# Reworking a minibinder for a MarR family regulator

The starting design is a 75-residue minibinder whose three helices sit against a mostly helical surface of its target, a MarR family winged helix-turn-helix transcriptional regulator from Bacillales.

Target sequence: MNRREELYSVMSDYVAKLVVGYAKMNELSSSQLYILKVLGTKGDKNCSELAKLLDVSLPAVTSLVNKLVKKGYVRRHTPENNRRVVMLQISQPGLEMLRQSDARFAEIMDEMLQDFPEEELDVLLGYYKRMNGNMKIKQMQD

Starting binder: MTEEEKEHLKDLQAILFALQVAFFGTPGQRLKALRILQELYERLKPFYDEFTPFQQRTLNNAKEVIDVLEKEFND

In silico complex, binder last:
Amino acid sequence: MNRREELYSVMSDYVAKLVVGYAKMNELSSSQLYILKVLGTKGDKNCSELAKLLDVSLPAVTSLVNKLVKKGYVRRHTPENNRRVVMLQISQPGLEMLRQSDARFAEIMDEMLQDFPEEELDVLLGYYKRMNGNMKIKQMQD
Amino acid sequence: MTEEEKEHLKDLQAILFALQVAFFGTPGQRLKALRILQELYERLKPFYDEFTPFQQRTLNNAKEVIDVLEKEFND
């Protein structure tokens, strides 16, 4: 039996369940929901601003935004002070979608931690802090 | 351990790192993680039957995440 190999497998199961489960619970992809959150909390943005904030290329942002506009979650508009700049604004359906997504994320987190008494959460937190510290040291050594 | 086995272990460990980024990263980081996962998956897939059950599970999980990310970025 290889304890490290088993740990690696369990960690991959955990992350895969989060990625797949969250995707199944939402109509929109995680990147599309990320865009809605930016527009909902930071105000209207153009695609160039979103590309910088999301750390993606402009074509990638444009593709994600086009789908959000087609679905009615984001609107395009041109500000009065003008210009050829097209701004993106979250719609009321977009705000509702974001609210539902946040609630679903909270449900996943609550289910994951449902059987952990506070003392065990403290121990778990300690293990994660230790692993984070080790990962920084390991990166420096590579 | 053989040199090939050492390289496979490195690739499997890299998958675990990329999987973390696939969930927690920004869209740009998630796209980079997708490309890394695709490359590692294709490199390891021919050796699937030679892997331990734990290693096979890791590769299966990588494929599921790849499918999700491909829909996110390739649509």

Binder helix 3 runs along the target's first helix. T52, F54 and Q55 gather around target E5, R57 forms a salt bridge with target D13, N61 hydrogen-bonds to target S12 and D13, and V65 and V68 meet target A16, V19 and V20. Farther along, E72 hydrogen-bonds to target S31.

Binder helix 1 adds L16, L19 and F23, which follow the target from Y8 to V19. At the start of binder helix 2, P27 and G28 meet target L54.

All structures and binding effects here are computed, not measured, and may be mistaken. Each mutant is compared with the template, the best design so far. Substitutions always refer to the binder.

## Q13F and E72D

What Q13F and E72D do, basically, is reduce predicted binding. Q13 only grazes target Y8, but E72 hydrogen-bonds to both the side chain and backbone of target S31. The shorter aspartate may not reach, though the mutant has no reliable pose to confirm this. The starting design stays as the template.

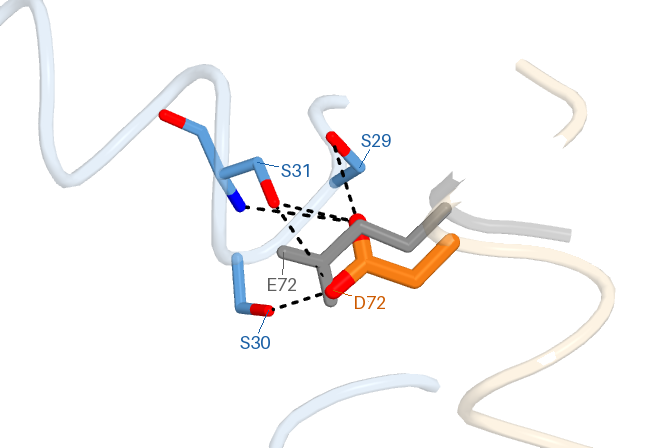
Binder E72D near target S29, S30 and S31, with the old side chain gray, the new one orange and target residues blue. Dashes in these pictures mark polar contacts in a single prediction; some don't hold up in repeat predictions, and the text doesn't count them.

## A22F and D75V

It would seem that A22F and D75V leave predicted affinity lower. A22 lies just within reach of target V19, where a phenyl ring could be crowded. D75 bonds to target K67 through its backbone, which valine could also do. With the mutant's placement uncertain, the cause stays open.

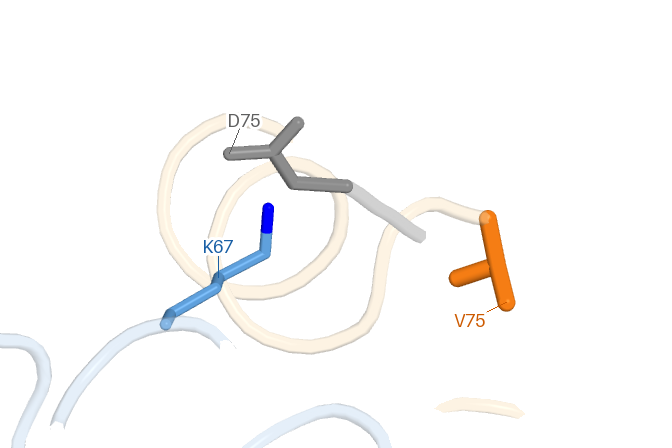
Binder D75V near target K67, with the mutant laid onto the template's pose.

## F23L and E72V

With F23L and E72V on the binder, computed affinity falls far below the template's. F23 rests against target L18, V19 and F105, a hydrophobic patch that leucine may cover less fully. Valine also cannot make the side-chain hydrogen bonds of E72. Both losses are plausible, but no dependable complex emerges.

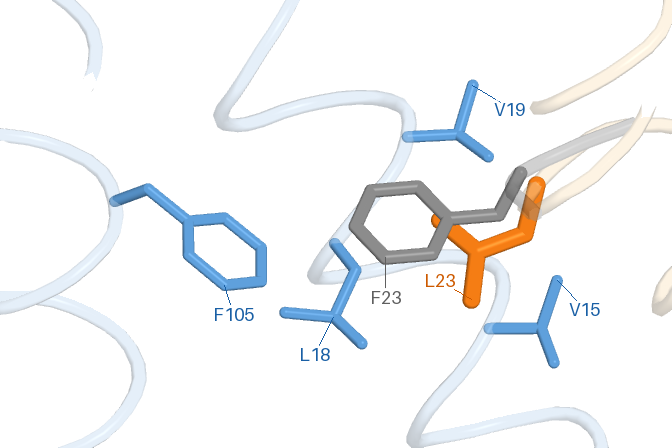
Binder F23L among target V15, L18, V19 and F105.

## L19V and E72F

The L19V and E72F mutant is predicted to bind much less avidly than the template. It shortens a side chain lying against target S12 and V15, and puts a bulky nonpolar ring where glutamate bonded to target S31. Its pose is unresolved, so neither substitution can be singled out.

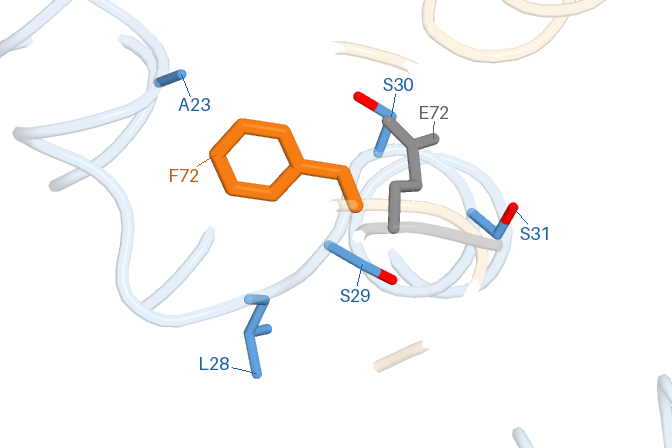
Binder E72F near target A23, S29, S30 and S31.

## R57N and N61Y

As a result of R57N and N61Y, predicted affinity drops. Both original residues engage target D13. Asparagine lacks the charge for arginine's salt bridge, and tyrosine may be too large for the place N61 fills beside target S12 and A16. These are inferences from the template, as the mutant does not dock convincingly.

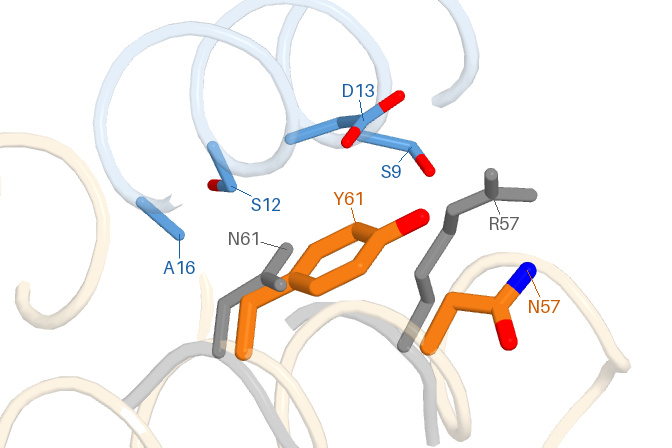
Binder N61Y and R57N beside target S9, S12, D13 and A16.

## L16F, Q20N, F54R and V65I

Together, L16F, Q20N, F54R and V65I compromise modelled affinity. Q20 makes little contact, but the other three positions press against the target's first helix between E5 and V19. Reshaping them all may spoil the fit, although the new contacts cannot be read with confidence.

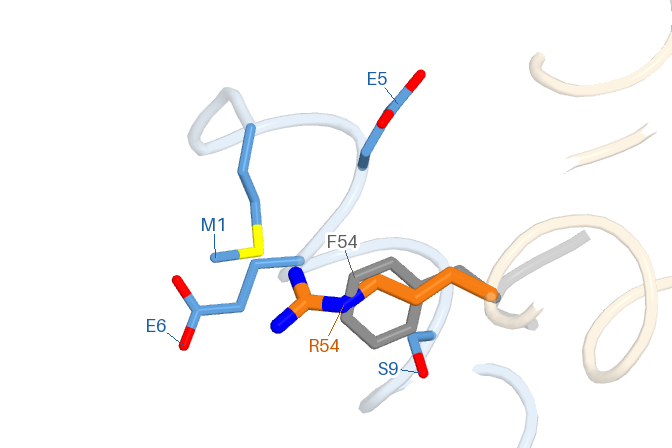
Binder F54R near target M1, E5, E6 and S9.

## Q13V and P27M

What Q13V and P27M do is sharply reduce predicted binding. Q13 is peripheral, whereas P27 nestles against target S31, Y34 and L54. Proline is compact, rigid and suited to the start of a helix, so a long, flexible methionine could unsettle this corner. No trustworthy pose is available to test that idea.

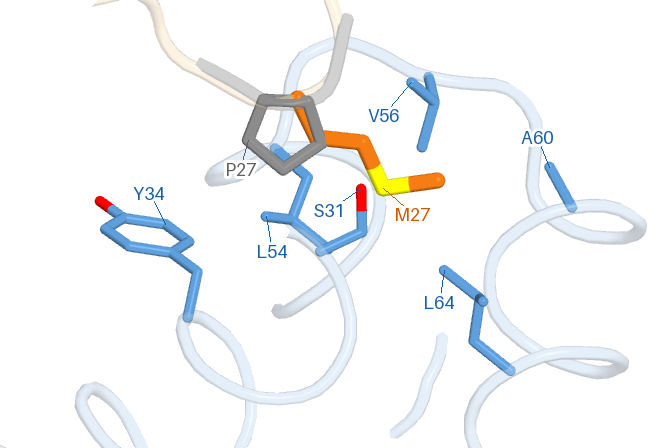
Binder P27M near target S31, Y34, L54 and V56.

## R30N, Q55H, T58L and E72Q

It appears that R30N, Q55H, T58L and E72Q leave computed affinity lower. H55 loses glutamine's hydrogen bond to target E5, and the bond from binder T52 to that residue goes too. Q72 still touches target S29 but bonds to S30 instead of S31. N30 and L58, like their predecessors, only skim the target. Weaker polar anchoring at both ends of helix 3 may explain the decline.

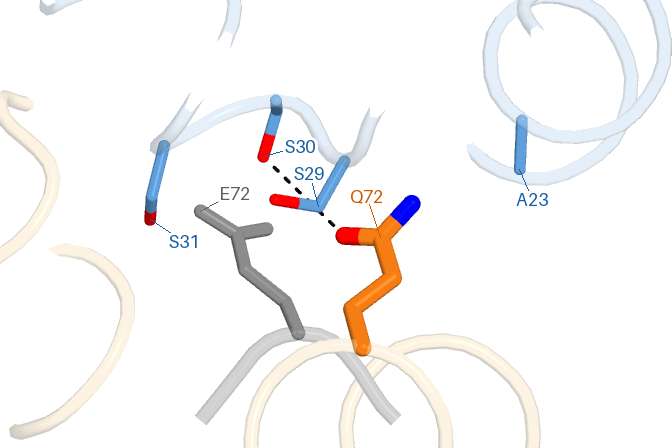
Binder E72Q beside target A23, S29, S30 and S31.

## L16K, F23W, F54Y and F73N

With L16K, F23W, F54Y and F73N on the binder, predicted affinity decreases relative to the template. K16 keeps the contacts with target Y8 and S12, and W23 extends its reach to target V15 and Y22. However, Y54 sits only loosely against the target, N73 loses a faint contact, and binder T52 and Q55 both stop bonding to target E5. Wider coverage in one place apparently fails to offset loosening in another.

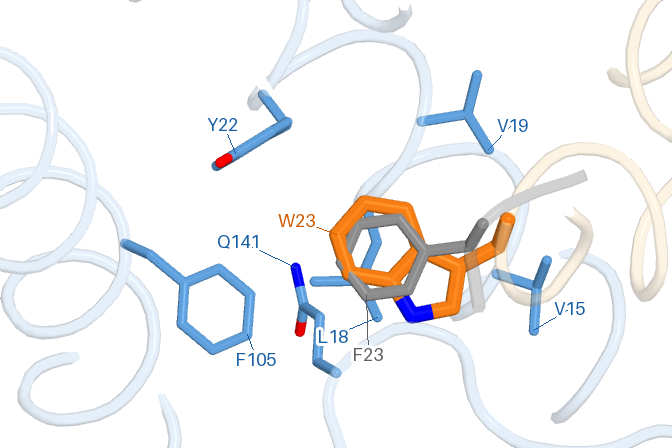
Binder F23W among target V15, L18, V19, Y22 and F105.

## F23M, P27Y, N61K and V68F

The mutant carrying F23M, P27Y, N61K and V68F is expected to bind far less avidly than the template. It alters contacts on all three helices, including V68 against target V19 and V20, and finds no clear binding position. Large rings in place of compact residues could cause crowding, and lysine may not reproduce the hydrogen bonds of N61.

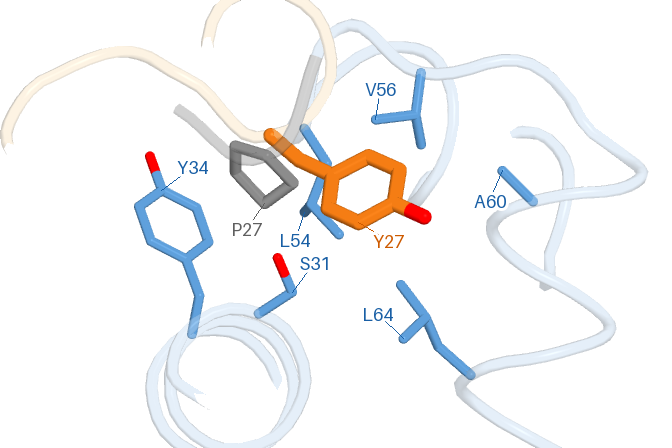
Binder P27Y near target S31, Y34 and L54, with the mutant laid onto the template's pose.

## G28A and F73L

As a result of G28A and F73L, a great deal of predicted affinity is lost. F73 merely brushes target S31, but G28 makes a backbone-to-backbone hydrogen bond with target L54. Even a methyl group might obstruct so close an approach, though the mutant's arrangement is too uncertain to say.

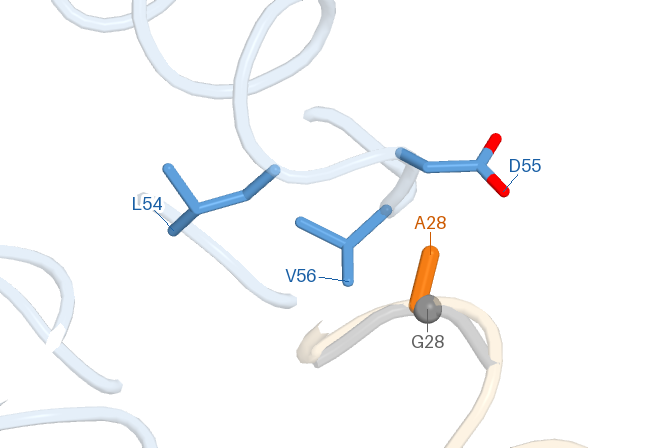
Binder G28A near target L54, D55 and V56, with the mutant laid onto the template's pose.

## L19E and T58I

The L19E and T58I substitutions boost predicted affinity. E19 trades leucine's packing for a hydrogen bond to target S12, whose hydroxyl suits a carboxylate. I58 settles against target Y8, S9 and S12, which the smaller threonine hardly reached.

Elsewhere, binder Q20 gains packing with target V15 and binder F23 with target Y22, while N61 loses its packing against target S12 but keeps the hydrogen bond. Either substitution could drive the gain, and both enter the new template.

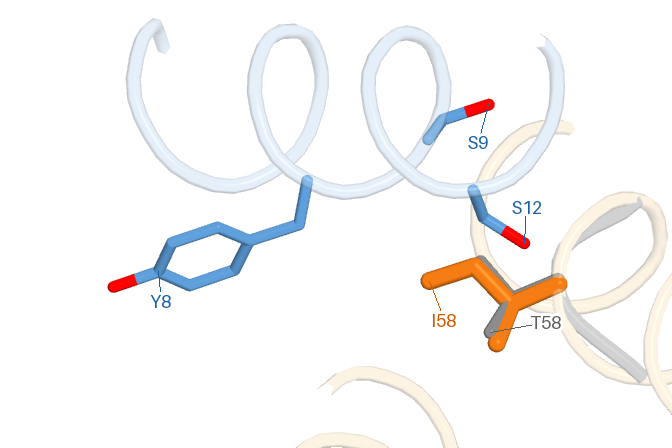
Binder T58I beside target Y8, S9 and S12.

## Q13V, F23W, R30T and F54P

What Q13V, F23W, R30T and F54P do is greatly weaken modelled binding, leaving no credible pose. Proline removes the ring that lies against target M1, E5, E6 and S9, and may alter the start of helix 3. Tryptophan at position 23 again appears in a weaker mutant, but its own effect is not isolated.

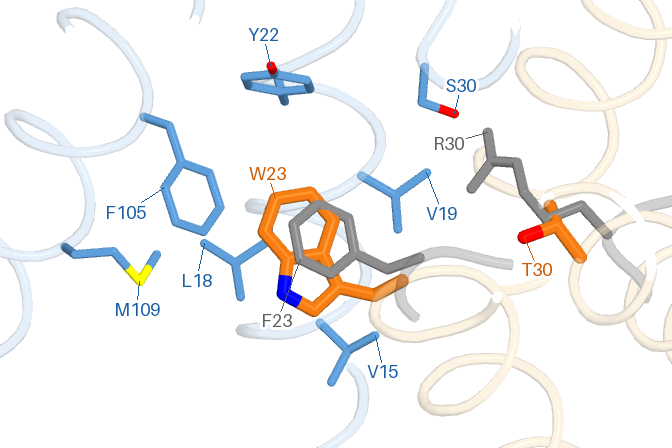
Binder F23W and R30T near target L18, V19, Y22, S30 and F105.

## N61Q and E72D

It would seem that N61Q and E72D leave predicted affinity far lower. Both keep their functional groups, with one side chain gaining a carbon and the other losing one. The complex is poorly defined, but the result suggests that hydrogen bonding to target S12 and D13, to S31, or at both sites depends on exact reach.

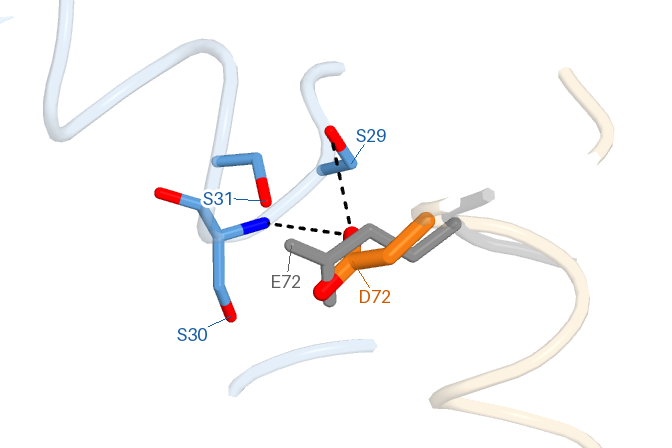
Binder E72D beside target S29, S30 and S31.

## Q20F, T26K, R43K and F54H

With Q20F, T26K, R43K and F54H on the binder, computed affinity rises above the template's. F20 covers target M11 as well as V15, a natural pairing of nonpolar side chains. K26 leans on target Y34, and K43 makes no lasting contact.

H54 keeps a ring against target E5, E6 and S9 and adds a hydrogen bond to S9, although contact with target M1 fades and binder Q55 loses its bond to target E5. The credit cannot be divided, and all four substitutions carry forward.

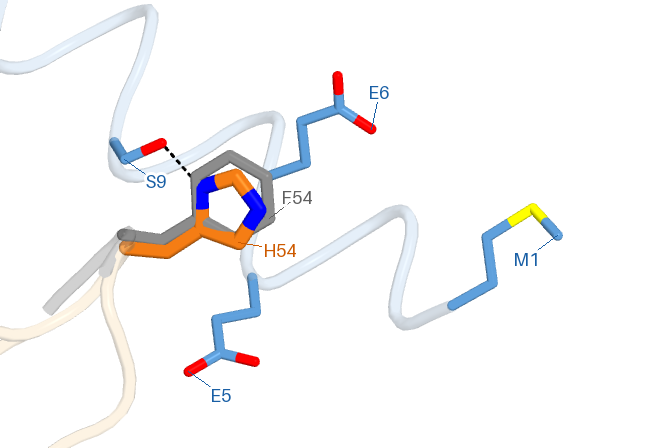
Binder F54H near target M1, E5, E6 and S9.

## Q13K and F17A

The Q13K and F17A mutant is predicted to bind more avidly than the template. K13 lies against target Y8, plausibly helped by lysine's long hydrocarbon stem, and binder Q55 regains its hydrogen bond to target E5. Position 17 has no stable target contact before or after, so the contacts do not explain its role. Both substitutions join the template.

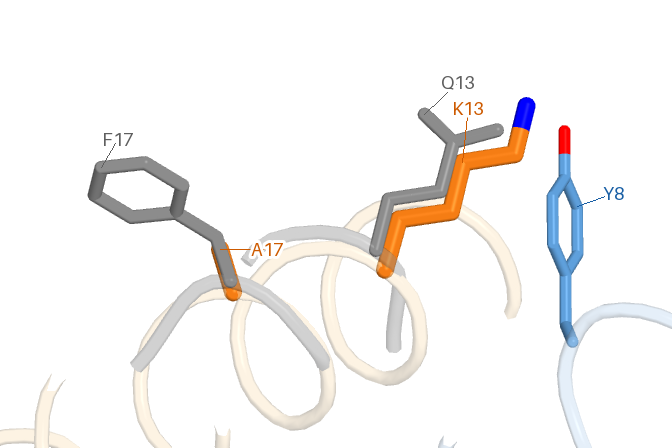
Binder Q13K and F17A with target Y8.

## F20Y, Q55I, R57D and I58V

As a result of F20Y, Q55I, R57D and I58V, predicted affinity falls. Each gives something up: Y20 loses target M11, I55 touches target E5 without a hydrogen bond, and V58 no longer reaches target Y8. D57 forfeits the salt bridge to target D13 and may repel it. Binder H54 also loses its bond to target S9. The template is kept.

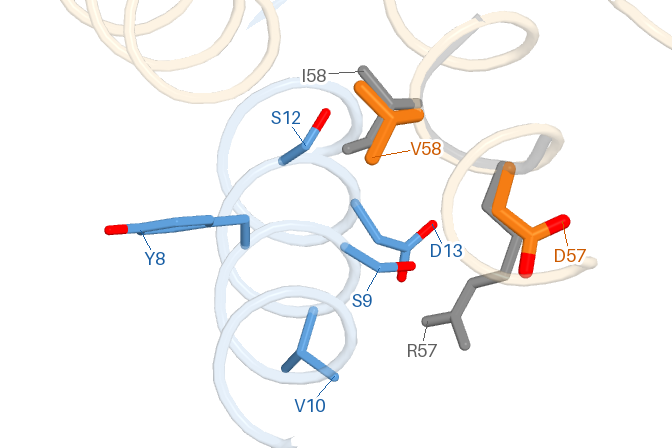
Binder I58V and R57D near target Y8, S9, S12 and D13.

## The resulting design

The best design overall carries Q13K, F17A, L19E, Q20F, T26K, R43K, F54H and T58I. It is predicted to bind far better than the starting design, and its interface is modelled with confidence.

Final binder: MTEEEKEHLKDLKAILAAEFVAFFGKPGQRLKALRILQELYEKLKPFYDEFTPHQQRILNNAKEVIDVLEKEFND

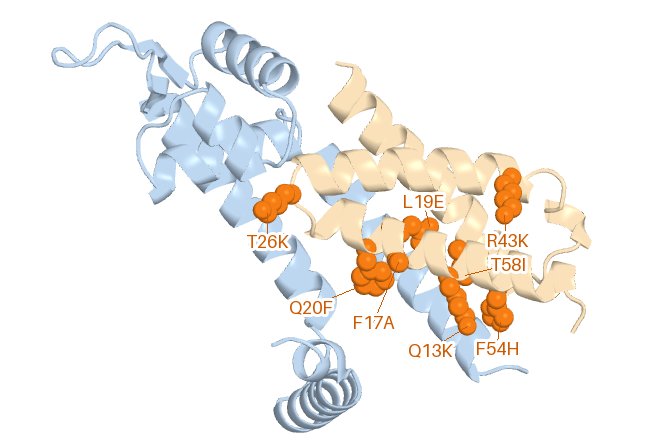
The whole final complex, with the target pale blue, the binder pale orange and side chains that differ from the start as orange spheres.

## What this target wants from a binder

The predictions favor close packing along the target's first helix. Binder K13, L16 and I58 surround target Y8, F20 covers target M11 and V15, and F23 meets target L18, V19, Y22 and F105. Compact valines at binder positions 65 and 68 complete the strip.

They also favor polar side chains of suitable length and charge: T52 and Q55 for target E5, H54 for target S9, E19 and N61 for target S12, a positive R57 for target D13, and E72 for target S31. Near target L54, they favor keeping the binder's small P27 and G28.

Substitutions always came in groups, so single-position lessons are tentative. Still, the predictions argue against adding bulk at binder positions 27 and 28, removing the positive charge at 57, or replacing F23, N61 or E72, even with close chemical relatives.